# Side-chain replacements in a nanobody against a PTS IIB component

The nanobody covered a patch of the lactose/cellobiose-specific IIB component of the phosphotransferase system (PTS), made up of a short strand, the loop leading into it and the helices on either side. Such a surface offers backbone groups for hydrogen bonding as well as side chains to pack against.

Target sequence: MAKTTIMLACAAGMSTSLLVTKMQAAADEKGLDTEIFAVPAPEVDDILSEKKVDVLLLGPQVRYLLDQFTEKLAQKNIPVGVIPMVDYGMMNGSKVLALAEELIGG

Starting nanobody: EVQLVESGGGLVQPGGSLRLSCAASGRTDNILRMAWYRQAPGKGRELVAGIFSSGSTDYADSVKGRFTISRDNAKNTLYLQMNSLRPEDTAVYYCVANRLIYYEYDDRVYGTGRYWGQGTLVTVSS

Folding the sequences together gives this model.
């Protein structure tokens, strides 16, 4: 029985801990069994080799990496998407969680 | 946005053959990759075979040489030809598609979406 795992990739020096905390609170409120964490973008490949991840969300500052990850993650059946700038800046955990759920699909 | 419907499952004897189909409808433009996964009772889903829009294919080691994935772009249909079937191939077979999602005119969402079919049962038994 696997829980849903959401990984965020961020730019170096950017703090996403508050966003992750708000996403986790939203998941808990909805009764979702969800693991949520963030890593610097250069670490993404290493983490994917060691850990099951259900969706990758890119911070807006690293959106230029989307094309690089699209084919790689499609082969692993992992959807990827870019967090909208407004939701990232407002630390809107509920909306970012909803994006992750939408990309994972039904 | 993308609907996937599998068919072609059934009961077959060891050594037999089956051909699975997965009809895609809805927003079928920009599908990057389609694949077959299977789930045996009490186990997780595992990759069987995949095909990128480029035509590049990949297979699980357990099915290489026995299964062939193909796609008919005109019909938006994915196929899995399964030969030399064994009891351990018994599973529910799922079609999956990964589609590129972007707004060329708005740039609000850019990523990939994942879409699953409902599955078709393959039973390999005497």

All structures were computer models, and effects on binding were predicted from their interfaces rather than measured. Numbering runs sequentially along each chain, without an antibody scheme.

In the starting model, the binder's CDR3 lay along the strand, with Y110 and T112 making backbone hydrogen bonds to target V82 and V80. Binder R114 reached target N77, P79 and L103, and binder Y37, V96 and N98 also gathered around N77. Binder L32, R33 and F52 covered the target helix from T70 to Q75. Each trial was built on, and compared with, the best design so far, called the reference.

## Trial 1: T112S

Variant T112S had much lower predicted affinity than the reference. In CDR3, T112 had held the backbone of target V80 through both its main chain and its hydroxyl. Serine keeps those groups and lacks only a methyl, yet the variant could not be placed reliably on the target. Threonine's preference for an extended backbone may have mattered in this design, but the contacts alone did not explain the loss.

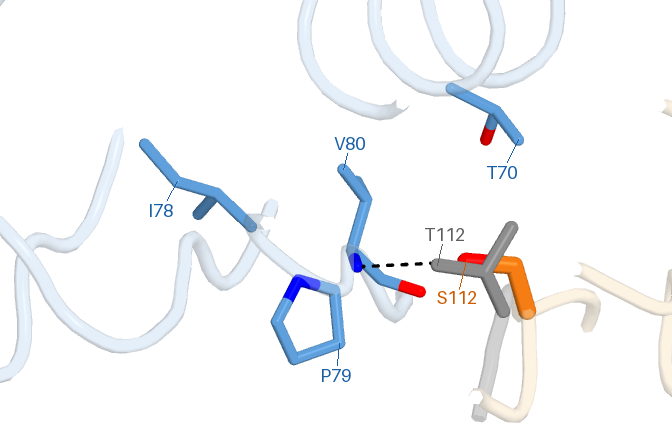
Binder T112S, with the old side chain in gray, the new one in orange and target T70, I78, P79 and V80 in blue. In every panel, a dashed line is a polar contact in that particular model; the text follows the consensus of the predictions, so the two can differ.

## Trial 2: L32V and R108P

The binder bearing L32V and R108P was predicted to fall far short of the reference. L32 in CDR1 had rested against target T70, E71 and A74, whereas R108 in CDR3 had no lasting partner. No dependable complex emerged for the variant. Valine has less reach and proline restricts the backbone, so either could have been responsible.

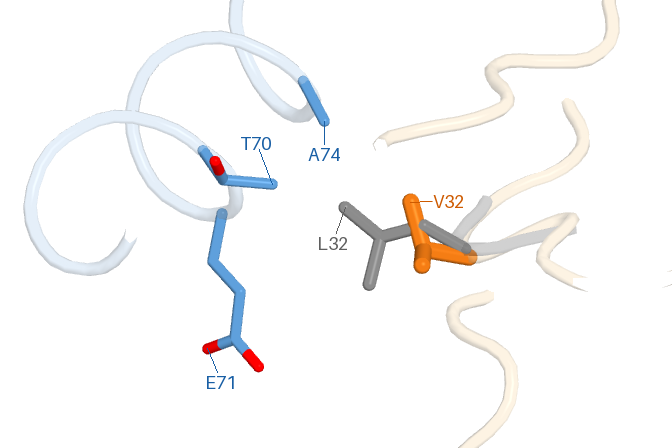
Binder L32V, laid onto the earlier design's pose, beside target T70, E71 and A74.

## Trial 3: D58S and G113M

With D58S and G113M installed, the nanobody was expected to be a far poorer binder. D58 in CDR2 had only grazed target Q75, as had G113 in CDR3 at target L103. The variant's position on the target was uncertain. Such marginal contacts did not account for the drop, and the two replacements could not be judged separately.

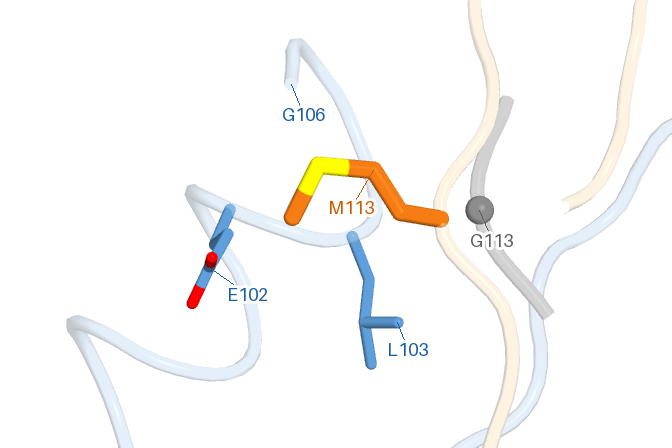
Binder G113M with target E102, L103 and G106.

## Trial 4: N98Y

Predicted affinity for variant N98Y was far below that of the reference. N98 in CDR3 had lain against target A74 and hydrogen-bonded to target N77. With tyrosine there was no convincing binding arrangement, perhaps because the ring was too bulky for the space where the target helix runs into the loop.

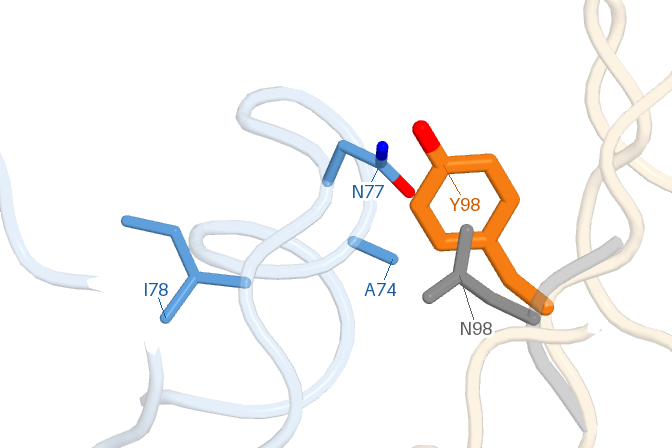
Binder N98Y, superimposed on the earlier design's pose, with target A74, N77 and I78.

## Trial 5: F52I

The binder bearing F52I underperformed the reference by a wide margin in the predictions. The CDR2 phenylalanine had covered target E71 and Q75, and the variant gave no trustworthy contacts for comparison. A flat ring can spread over the aliphatic parts of long polar side chains, which a shorter, branched isoleucine probably did less well.

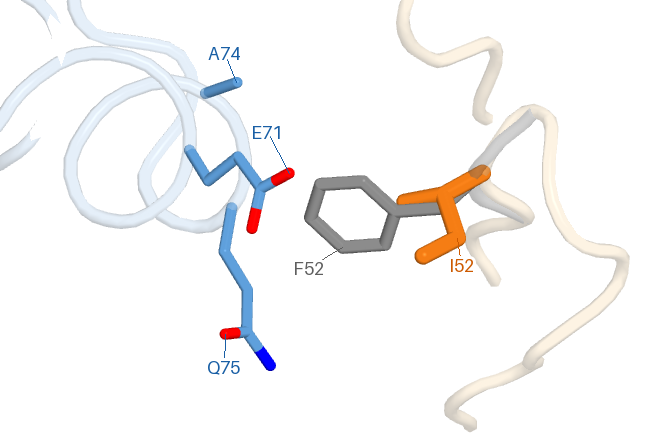
Binder F52I, laid onto the earlier design's pose, near target E71, A74 and Q75.

## Trial 6: R108D and T112Y

With R108D and T112Y in place, the nanobody was predicted to be a much inferior binder. Binder R108 had made no persistent contact, while T112 had been bonded to the backbone of target V80. The variant found no well-defined seat. Tyrosine may have crowded the paired backbones, although the charge reversal in the same CDR3 loop could also have contributed.

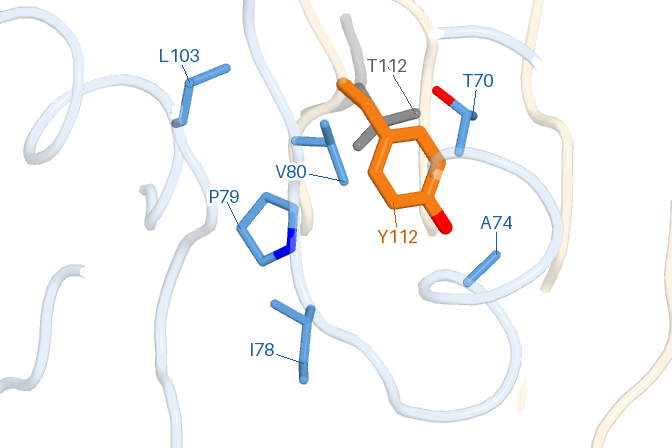
Binder T112Y among target T70, A74, I78, P79, V80 and L103.

## Trial 7: L32N and Y110W

The variant combining L32N and Y110W had far lower computed affinity than the reference. Binder L32 had leaned on the target helix, and Y110 had shared a backbone hydrogen bond with target V82. Neither new side chain could be located with confidence. Lost nonpolar packing and the bulk of tryptophan were both plausible causes.

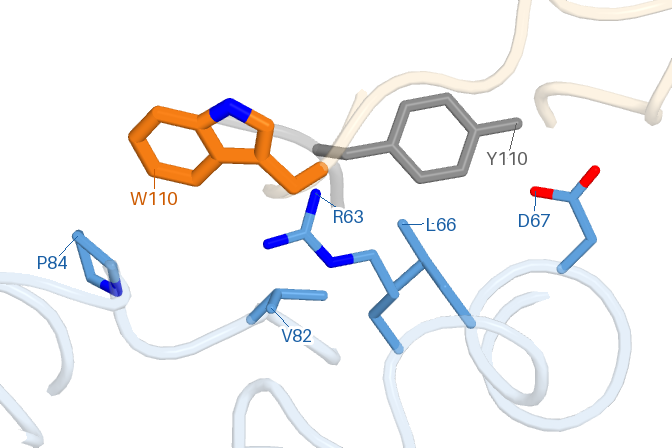
Binder Y110W with target R63, L66, D67, V82 and P84.

## Trial 8: G113R

The binder bearing G113R was predicted to outperform the reference by a large margin. Glycine had only brushed target L103. Arginine packed against that leucine and hydrogen-bonded to the backbone of target E102, near the end of the last helix.

Helix ends often leave carbonyls available, so a long aliphatic stem tipped with hydrogen-bond donors probably suited this spot. Replacing glycine may also have steadied CDR3. G113R was carried forward in the new reference.

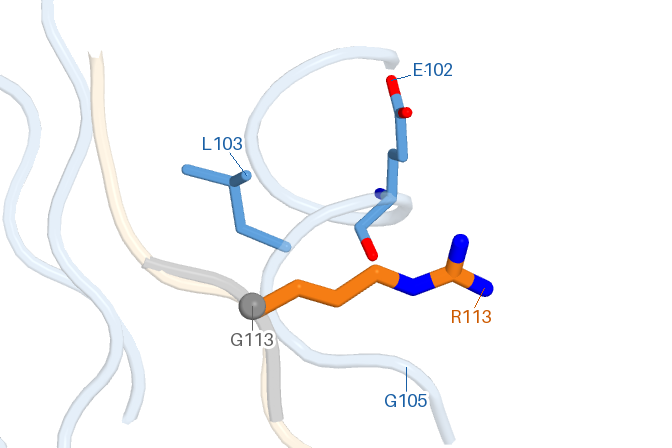
Binder G113R beside target E102, L103 and G105.

## Trial 9: N98L and R114L

With N98L and R114L installed, the nanobody was expected to be a superior binder. L98 gave up the hydrogen bond to target N77, kept the packing against A74 and added P79. L114 lost arginine's bonds to the backbone of target N77 and I104, along with its packing on I104, but still lay against N77 and P79 and kept the main-chain bond to L103.

Binder R33 and Y37 now hydrogen-bonded to target N77, while binder L32 left target T70 and E71, and R33 shifted its packing from target A74 to N77. The leucines seemed to supply a nonpolar cover for the proline while their neighbours satisfied the asparagine. Neither could be credited alone, and both joined the reference.

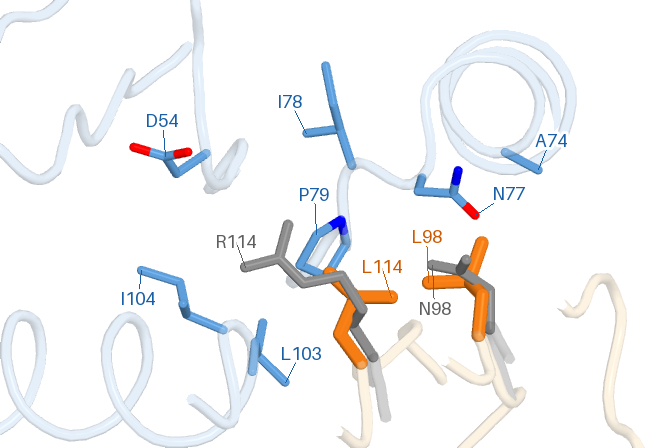
Binder N98L and R114L with target A74, N77, P79, L103 and I104 among the surrounding residues.

## Trial 10: A35G

Variant A35G had predicted affinity similar to that of the reference. The CDR1 alanine had only just reached target N77, and glycine made no consistent contact. The methyl group apparently contributed little, and the reference kept its alanine.

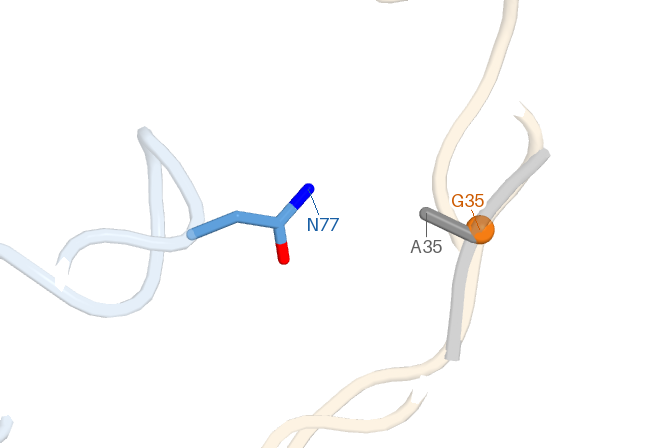
Binder A35G next to target N77.

## Trial 11: Y103V and T112I

The binder bearing Y103V and T112I was computed to perform far worse than the reference. Binder Y103, in CDR3, had no regular target partner, whereas T112 had gripped the backbone of target V80. The variant could not be positioned reliably. Isoleucine preserves threonine's branching but puts a larger nonpolar group in place of the hydroxyl, which made it the likelier cause, though Y103V could not be excluded.

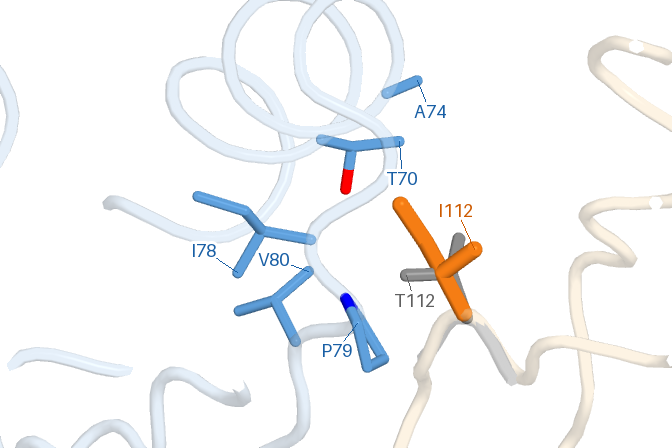
Binder T112I with target T70, A74, I78, P79 and V80.

## Trial 12: Y103A and L114A

With Y103A and L114A installed, the nanobody was predicted to be a weaker binder. Binder position 103 made no sustained contact before or after. A114 retained target P79 and the backbone bond to target L103, but no longer covered N77.

Binder L98 picked up packing on N77, binder Y37 switched its hydrogen bond from N77 to the backbone of target K76, and binder W116 lost target G105. This reshuffling suggested that leucine's bulk had helped organize the region, although Y103A might have acted indirectly.

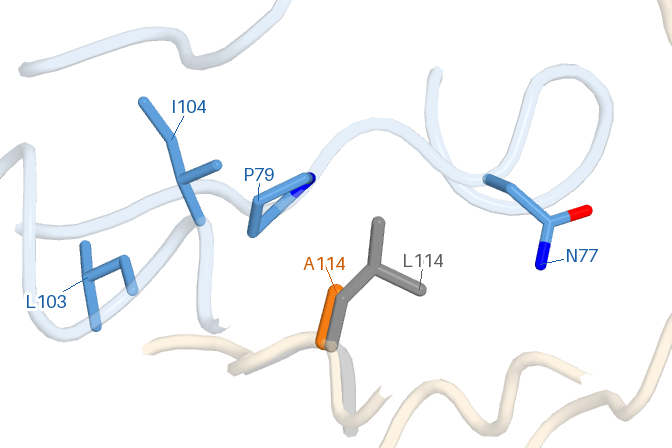
Binder L114A beside target N77, P79, L103 and I104.

## Trial 13: Y110S

Computed affinity for variant Y110S was about the same as for the reference. In that reference, tyrosine only skimmed target L66 and V82, and serine made equally faint contacts with these and with target V80 and G81. The ring therefore appeared dispensable, but the replacement was not retained.

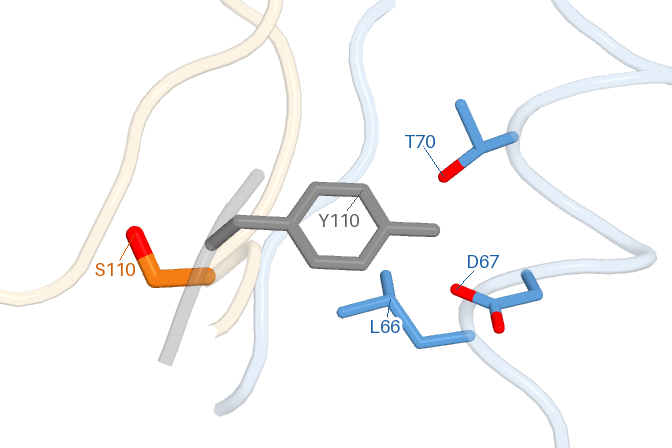
Binder Y110S near target L66, D67 and T70.

## Trial 14: Y110N and R113Y

The binder bearing Y110N and R113Y outperformed the reference in the predictions. N110 made the backbone hydrogen bond to target V82 that had been present at the start but had since lapsed. Y113 still lay against target E102 and L103, while giving up the backbone hydrogen bond and salt bridge that arginine by then made with E102.

Elsewhere, binder Y102 gained packing on target L66 and a hydrogen bond to D67, binder V109 met target G81, and binder R33 stopped packing against target N77. CDR3 seemed to have settled more fully onto the site, with no need for a charge at 113. Both replacements were carried forward, their separate shares unknown.

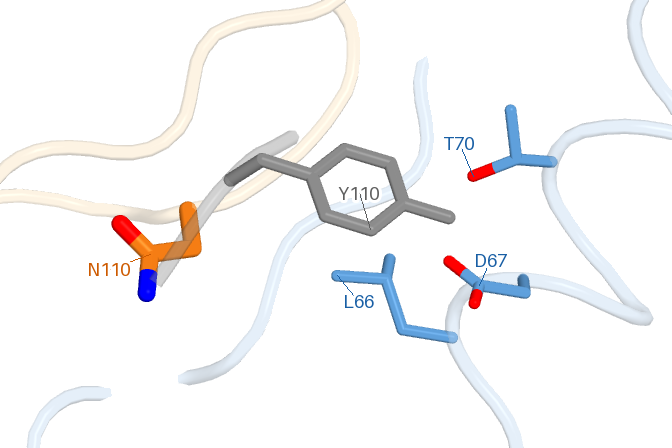
Binder Y110N with target L66, D67 and T70.

## Trial 15: A35S

With A35S installed, the nanobody was expected to be a better binder than the reference. Serine turned alanine's glancing contact with target N77 into a hydrogen bond. Binder L114 also regained packing on N77, while binder L98 lost target P79. Since removing the methyl had changed little, the benefit probably came from the added hydroxyl. A35S entered the reference.

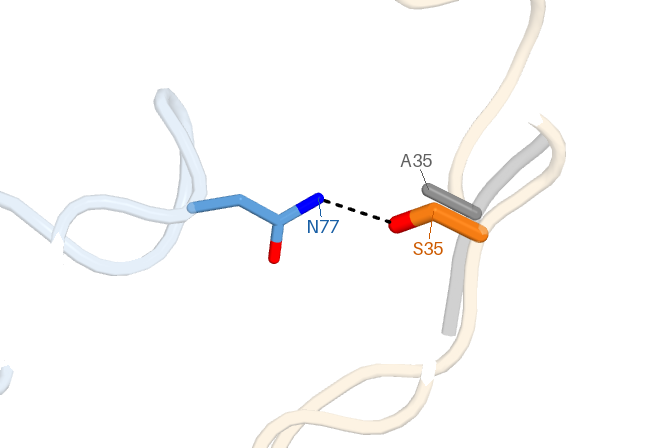
Binder A35S next to target N77.

## Trial 16: T112S

On this background, variant T112S had predicted affinity similar to that of the reference. Serine preserved both hydrogen bonds to the backbone of target V80 and lost threonine's packing against target T70, while binder D58 gained contact with target Q75.

The same replacement had carried a large predicted penalty in trial 1. A better-supported interface may have made the methyl expendable, provided the hydroxyl remained. The reference kept threonine.

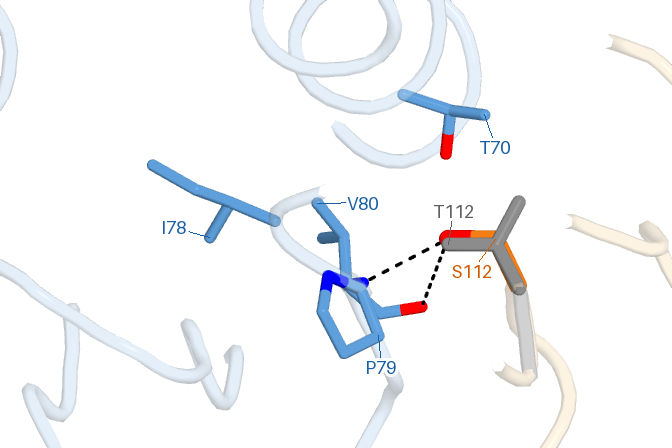
Binder T112S with target T70, I78, P79 and V80.

## The final design and what the target wants

The best design was that of trial 15, which differed from the start by A35S, N98L, Y110N, G113Y and R114L. Its interface was modelled with confidence, and its predicted binding was far better than that of the starting nanobody.

Final sequence: EVQLVESGGGLVQPGGSLRLSCAASGRTDNILRMSWYRQAPGKGRELVAGIFSSGSTDYADSVKGRFTISRDNAKNTLYLQMNSLRPEDTAVYYCVALRLIYYEYDDRVNGTYLYWGQGTLVTVSS

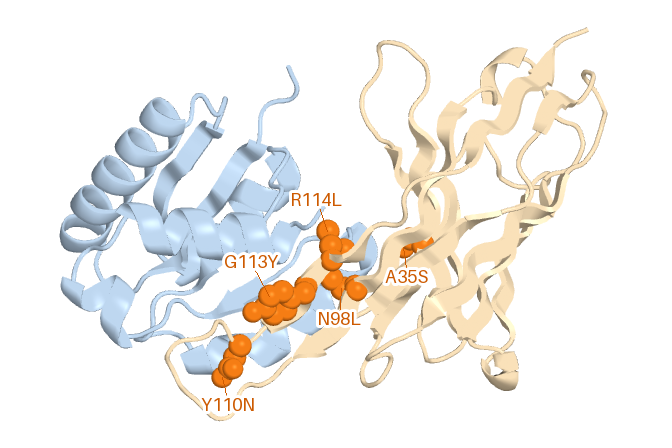
The whole final complex, with the target in pale blue, the binder in pale orange and the side chains that differ from the start as orange spheres.

The predictions favored a CDR3 whose backbone at 110, 112 and 114 bonded to target V82, V80 and L103, respectively. Binder position 112 was best served by a small hydroxyl-bearing residue, with threonine safer than serine, while 110 needed no aromatic ring. At binder 113, the favored designs had arginine or tyrosine lying across target E102 and L103. Length alone was no guarantee, since methionine fared poorly when paired with D58S.

Around target A74, N77 and P79, the predictions favored leucines at binder 98 and 114, taken together, with binder S35 and Y37 as polar partners for N77. They also preferred phenylalanine to isoleucine at binder 52, against the helix bearing target Q75.

The models argued against tyrosine at binder 98 and glycine at 113. Less certainly, because these came in paired replacements, they disfavored tyrosine or isoleucine at 112, alanine at 114, tryptophan at 110, valine or asparagine at 32, and proline or aspartate in place of binder R108, which formed a salt bridge with target E102 in the final model.